A minibinder against a Nitrosomonas PAS domain protein

A tyrosine on one of the target's strands lies amid the binding site, with a methionine-bearing stretch of sheet on one side and helical arginines on the other. The target is a PAS domain S-box-containing protein from Nitrosomonas, possibly a single domain of it, and the binder is a 65-residue, three-helix miniprotein. All structures and binding outcomes here were predicted by computation, and none came from an experiment.

Target sequence: MNITSENTAELYDSRLQLRNKTTPVTLILTENGTVIESNEKSEKLLGLTIGKTGRKHISSLIPLLTEIDLLEKGNERVNPYLRFLSRIGHRFKVTGAQGRELSCLLYFSDIEYDNQHLIMVMIHPA

Starting binder: MSIDRADELLLRAAELLAREYRRNKAESGSPRSRFWATVAAQVLKQIYGDLASDESKELFRELFN

Predicted complex (target, then binder):
Amino acid sequence: MNITSENTAELYDSRLQLRNKTTPVTLILTENGTVIESNEKSEKLLGLTIGKTGRKHISSLIPLLTEIDLLEKGNERVNPYLRFLSRIGHRFKVTGAQGRELSCLLYFSDIEYDNQHLIMVMIHPA
Amino acid sequence: MSIDRADELLLRAAELLAREYRRNKAESGSPRSRFWATVAAQVLKQIYGDLASDESKELFRELFN
């Protein structure tokens, strides 16, 4: 038996709880906060129909963003306060399908694609 | 939630993004697959930089072995 490889897999499972198979919702935003892309999980959880009306603003999904800017002023990067809240496991209120209030862990990331700055938001239902 | 919990969440996200990256690279040839592979690669890099402990960084690197 290769002890190292088998033990490593078990360590991953026990330490990271990777057996949770729920795929998070992933959203891609413009700098203005407009949702322009999502993975297939967004329709069921959030009620999004991006291909048809793709004009939702992220603040309609994450109400805190009506009060806290998505981007740091003068830097055009994700607001460090949002990254801090995500890092400490803050449970964001998220407006789900049919107006259902959800409690979610979020992760924000800056993306560069085709010389355009975009933002990814990963949403994990808690 | 503690700092250790933050690294756990990041590593969970990294594992999922690594799977998505490999899937989209295997299906490469469409603009959508290239887009999501690019997104996954960039976010994985950011996650690695956000990990607090060397143990978490080692676990991250094992996702790609």

Changes always refer to the binder. Each mutant was built on and compared with the baseline, the best design up to that point.

1. The mutant with M1T, E8K, D50M and A52V underperformed in silico. D50, on helix 2, had formed a salt bridge with target R83 and hydrogen bonds with target R87 and Y107. Methionine only grazed R87, the binder shifted, and its Q46 lost bonds too. Losing the acid was a plausible cause, since the other changed positions made little contact.

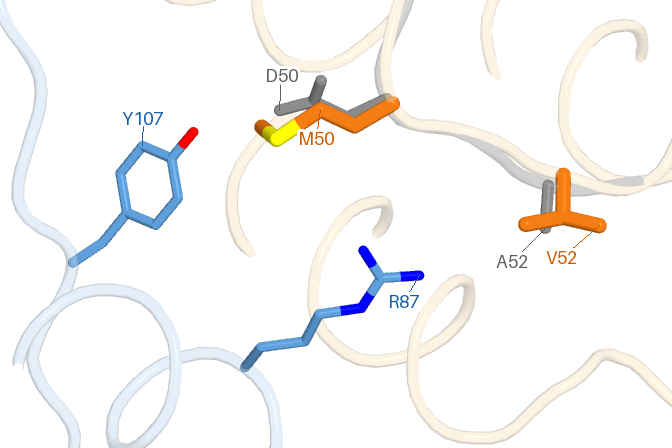
D50M and A52V near target R87 and Y107, with the old binder laid onto the new pose, old side chains gray, new ones orange and target residues blue. Throughout, dashed lines are the polar contacts of just the one model drawn; the discussion ignores those that don't recur across predictions.

2. With L11V, R12N, Q42H and Q46F, binding was predicted to be far weaker. No reliable complex emerged, so the new contacts were unknown. On helix 2, Q46 had hydrogen-bonded to target Y107, S109 and nearby backbone, which a phenylalanine side chain cannot do.

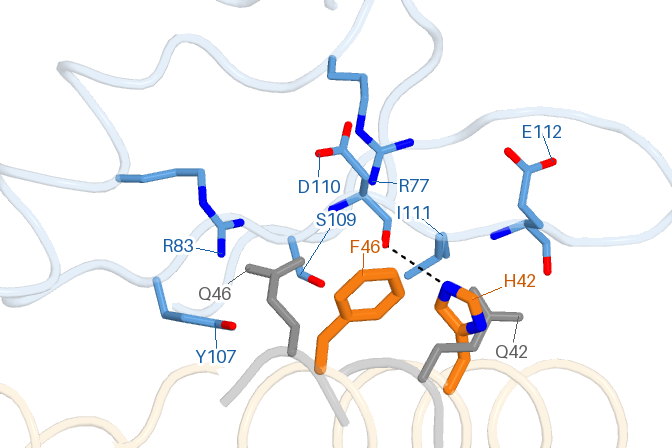
Q46F and Q42H near target Y107, S109 and E112.

3. L59A and E62R left predicted binding about unchanged. These helix 3 positions gave up packing against target Y12 and a glancing contact with target T8, suggesting that neither contributed much.

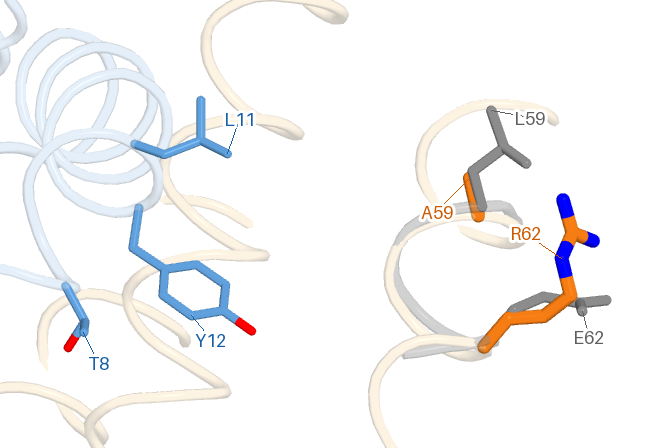
E62R and L59A near target T8 and Y12.

4. Combining I3D, A6Y, R32Y and A52Y gave weaker predicted binding. Y6 added packing against target S86, but helix 2 lost R32's salt bridge with target E37 and its hydrogen bond to the S38 backbone, and the binder moved. The lost polar anchor may have outweighed the added packing.

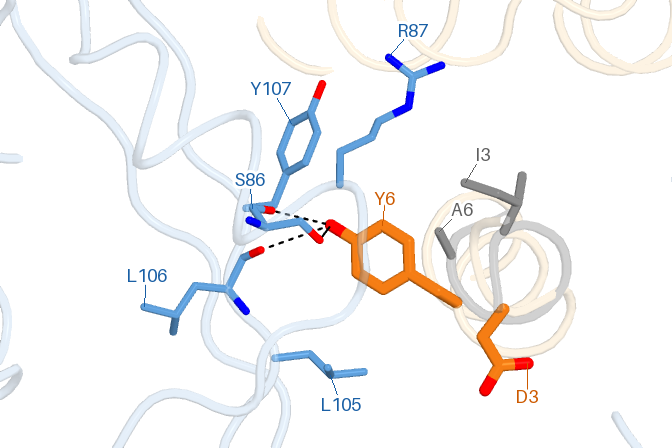
A6Y and I3D near target S86 and R87.

5. R12K, R34K, E62Q and L63T together performed much like the baseline in silico. K12 left target L18, and on helix 3, T63 rested on target T8 instead of Y12. These edge contacts appeared dispensable.

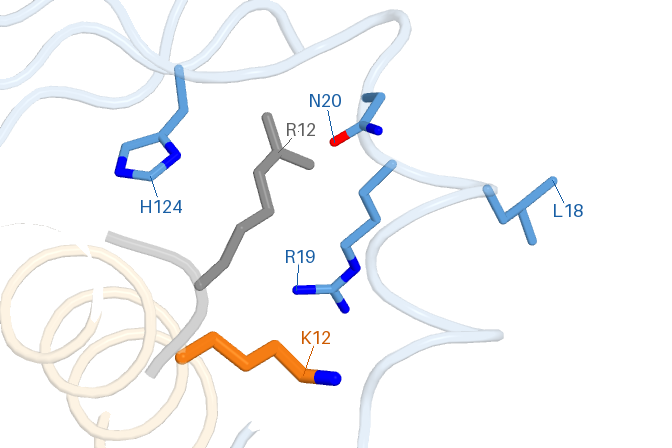
R12K near target L18 and R19.

6. A mutant carrying L16V, V39F and L59P underperformed badly in silico. V39 had fitted against target I28, I111 and M120, and phenylalanine also reached Y113 and L118, but the binder was displaced. The ring may have been too large, or proline may have disturbed helix 3.

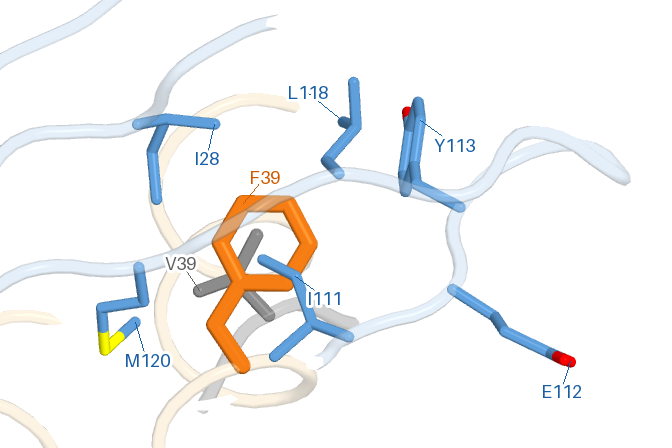
V39F among target I28, I111, Y113, L118 and M120.

7. Q42E, D50R and E55N yielded much weaker predicted binding. E42 kept the glutamine's contacts, whereas N55 lost the salt bridge with target R15. R50 put a positive charge beside target R83, a likely source of repulsion, and the binder shifted, again costing Q46 hydrogen bonds.

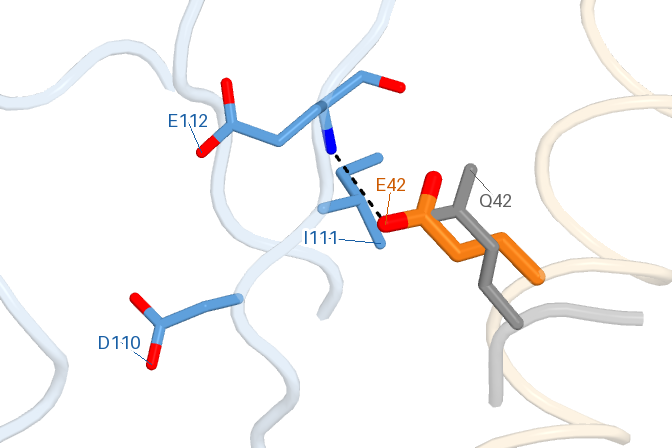
Q42E beside target D110, I111 and E112.

8. The mutant with A6E, L9Q and S28P outperformed the baseline in silico and replaced it. On helix 1, Q9 kept the leucine's packing against target L105, reached H124 and hydrogen-bonded to the L106 backbone. E6 lay against target R87, a suitable neighbour for an acid, while P28 made no lasting contact. Binder E8 also gained a salt bridge with target R19. No single change could be credited.

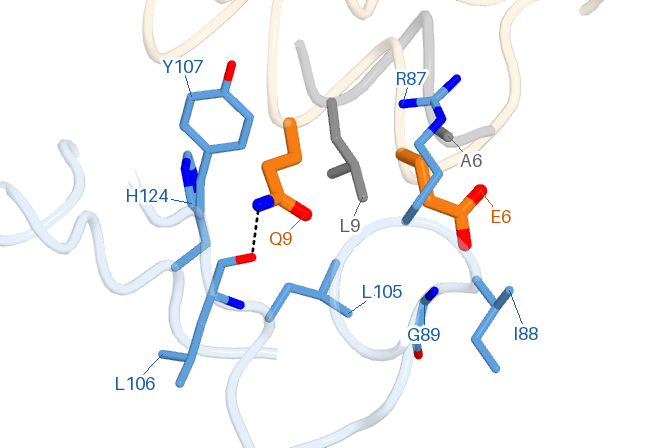
L9Q and A6E near target R87, L105, L106 and H124.

9. Predicted binding fell sharply with A13V, E15M, V43Y and L51P. No dependable placement of the binder was found. V43 had sat against target S109 and M120, where tyrosine may not have fitted, although the other changes could also have been responsible.

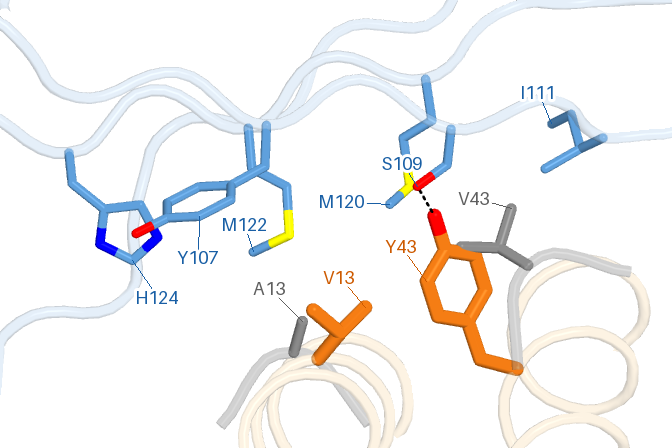
V43Y and A13V near target S109, M120 and M122.

10. With A13F and L16H, the binder was predicted to bind more tightly, and this became the baseline. A13 had touched only target M122, whereas F13 spread across P24, L106, Y107, M122 and H124. H16 kept contact with target T23 and P24 and added M122. Together the helix 1 rings probably covered a largely nonpolar surface that had been underused.

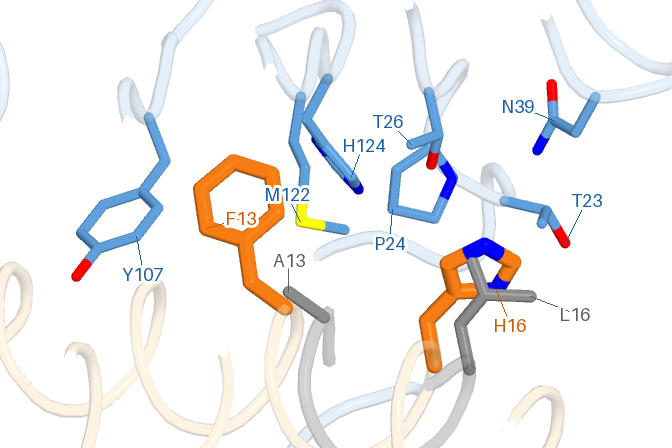
A13F and L16H near target P24, Y107, M122 and H124.

11. M1Y, L11N, E15D and F35Y produced a mutant that underperformed in silico. On helix 2, Y35 stayed on target I28 and Y113 but traded L118 for E37. Y1 gained packing against target I88, and D15 a salt bridge with target R19, so the contacts did not readily explain the decline.

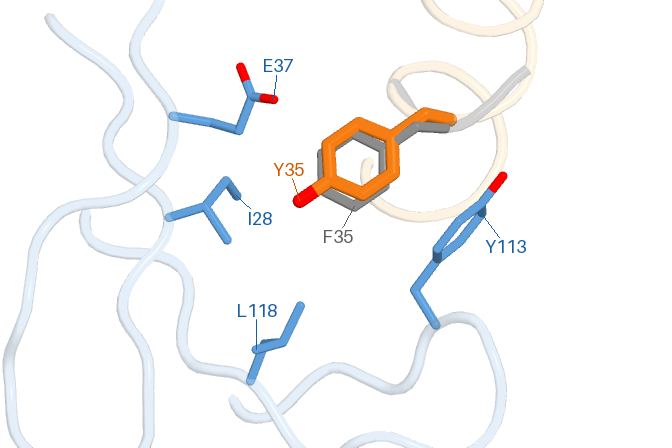
F35Y among target I28, E37, Y113 and L118.

12. F13W with R19V made little difference to predicted binding, and the baseline kept F13. Tryptophan retained the phenylalanine's target partners and added L105, while binder position 19 stayed out of contact. Either aromatic ring seemed to suit this surface.

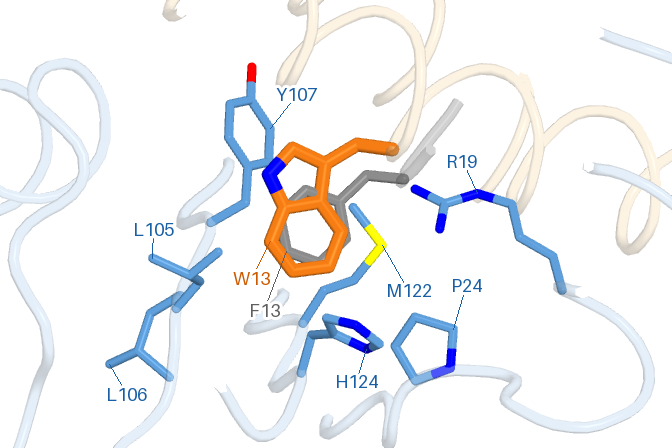
F13W among target P24, L105, Y107, M122 and H124.

13. The combination of D4S, V43A, Q46N and D50E was predicted to bind more tightly and was carried forward. A43 touched only target M120, giving up Y107 and S109. N46 hydrogen-bonded to target S109 and the D110 backbone, and E50 both bonded to and packed against target Y107. S4 made no lasting contact. Shorter side chains at 43 and 46 may have let helix 2 settle better, and binder R23 gained a salt bridge with target E40.

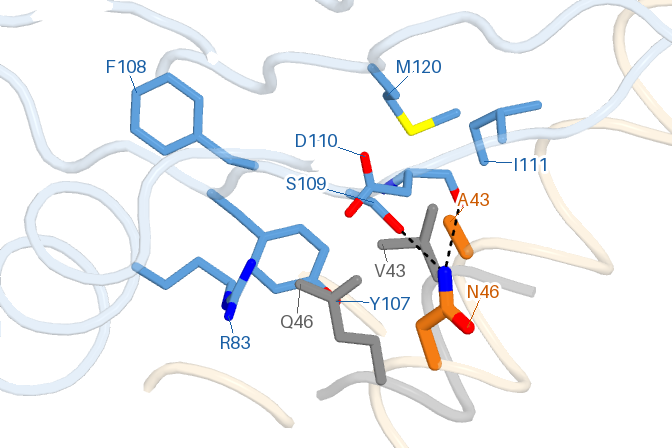
Q46N and V43A near target Y107, S109, D110 and M120.

14. With D7K, I47Y and E62Q, the mutant underperformed by a wide margin in silico. Reversing the charge at position 7 on helix 1 removed its salt bridge with target R87, and the binder shifted. Y47 still lay on target Y107, though its bulk may have contributed. Q62 left target T8, but that change had been tolerated in mutant 5.

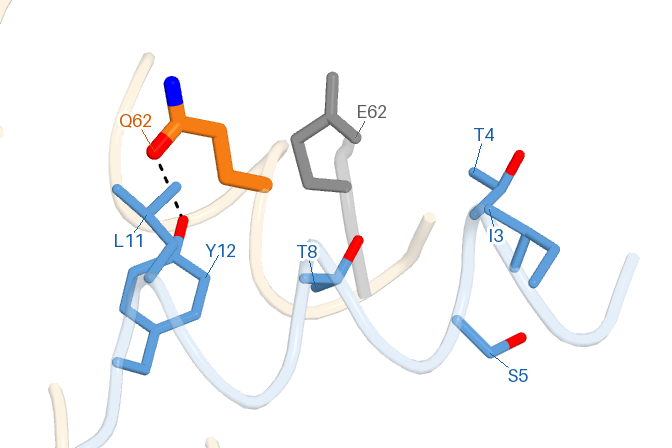
E62Q near target T8 and Y12.

15. E6R, Q9N and A43F greatly weakened predicted binding. R6 brought a like charge close to target R87, and the shorter N9 lost the hydrogen bond to the target S86 backbone. F43 touched more of the sheet, yet binder H16 and L17 lost contact with target M122 and M120, respectively, suggesting that the ring acted as a wedge.

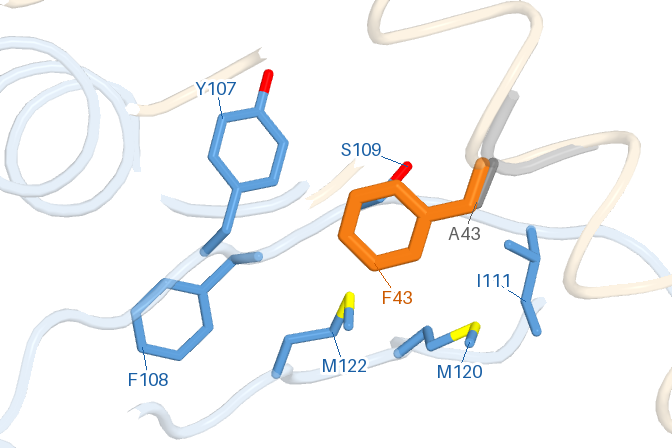
A43F near target Y107, S109, M120 and M122.

16. The pair Q42N and A43N was predicted to bind far more weakly. N42 kept its hydrogen bond to the target E112 backbone but lost packing against I111 and E112. N43 hydrogen-bonded to target S109, while binder N46 lost its bond to that residue. A polar amide beside target M120 may have been unfavourable and competed with N46.

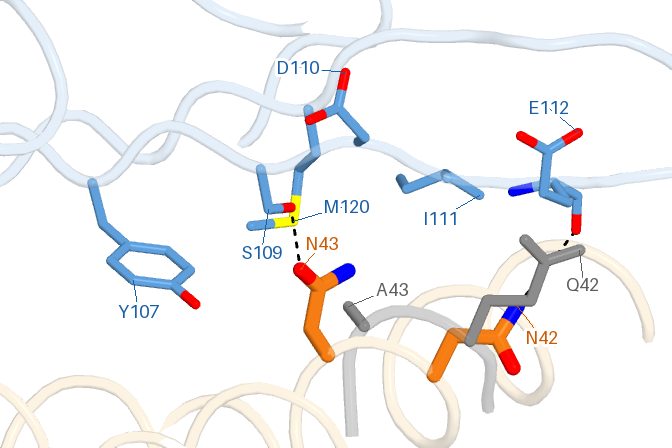
A43N and Q42N near target S109, I111, E112 and M120.

17. E8Q and Q42T roughly matched the baseline in silico and were not kept. Position 8 lost only a slight contact with target L16. T42 gave up the hydrogen bond to the target E112 backbone but still packed against I111. Beside mutant 16, this hinted that the packing mattered more than the bond.

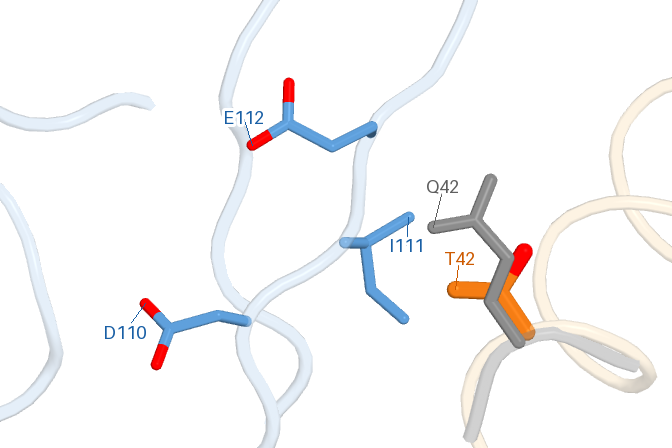
Q42T beside target I111 and E112.

The best design was mutant 13, which included the changes from mutants 8 and 10. It far outperformed the starting binder in silico, with a confidently modelled interface.

Final binder: MSISREDEQLLRFAEHLAREYRRNKAEPGSPRSRFWATVAAQALKNIYGELASDESKELFRELFN

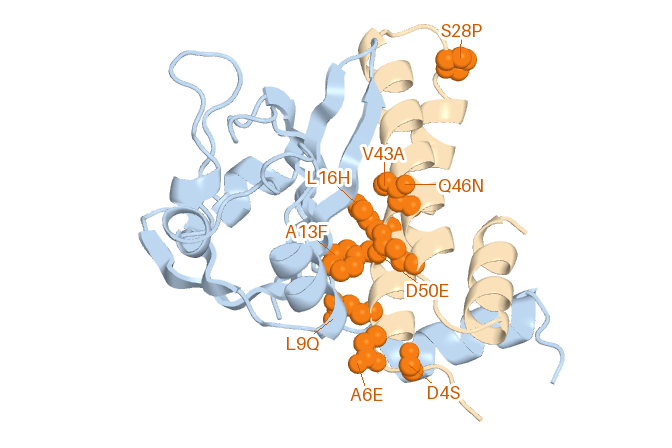
The final complex, with the target pale blue, the binder pale orange and side chains that differ from the start as orange spheres.

The predictions favoured a binder whose first two helices carried the interface, although grouped changes left individual effects uncertain. Helix 1 did best with acids at 6 and 7 near target R87, glutamine at 9 reaching target backbone, and an aromatic ring at 13, alongside H16, over target M122. On helix 2, the favoured pattern was R32 paired with target E37, F35 and W36 on target I28, a compact V39, packing from position 42 onto target I111, a small nonpolar residue at 43, an amide at 46 bonding to target S109, and an acid at 50 beside target Y107. Helix 3 tolerated several changes. The predictions argued against positive charge at binder positions 6, 7 and 50, bulky rings at 39 and 43, and asparagine at 42 and 43 together.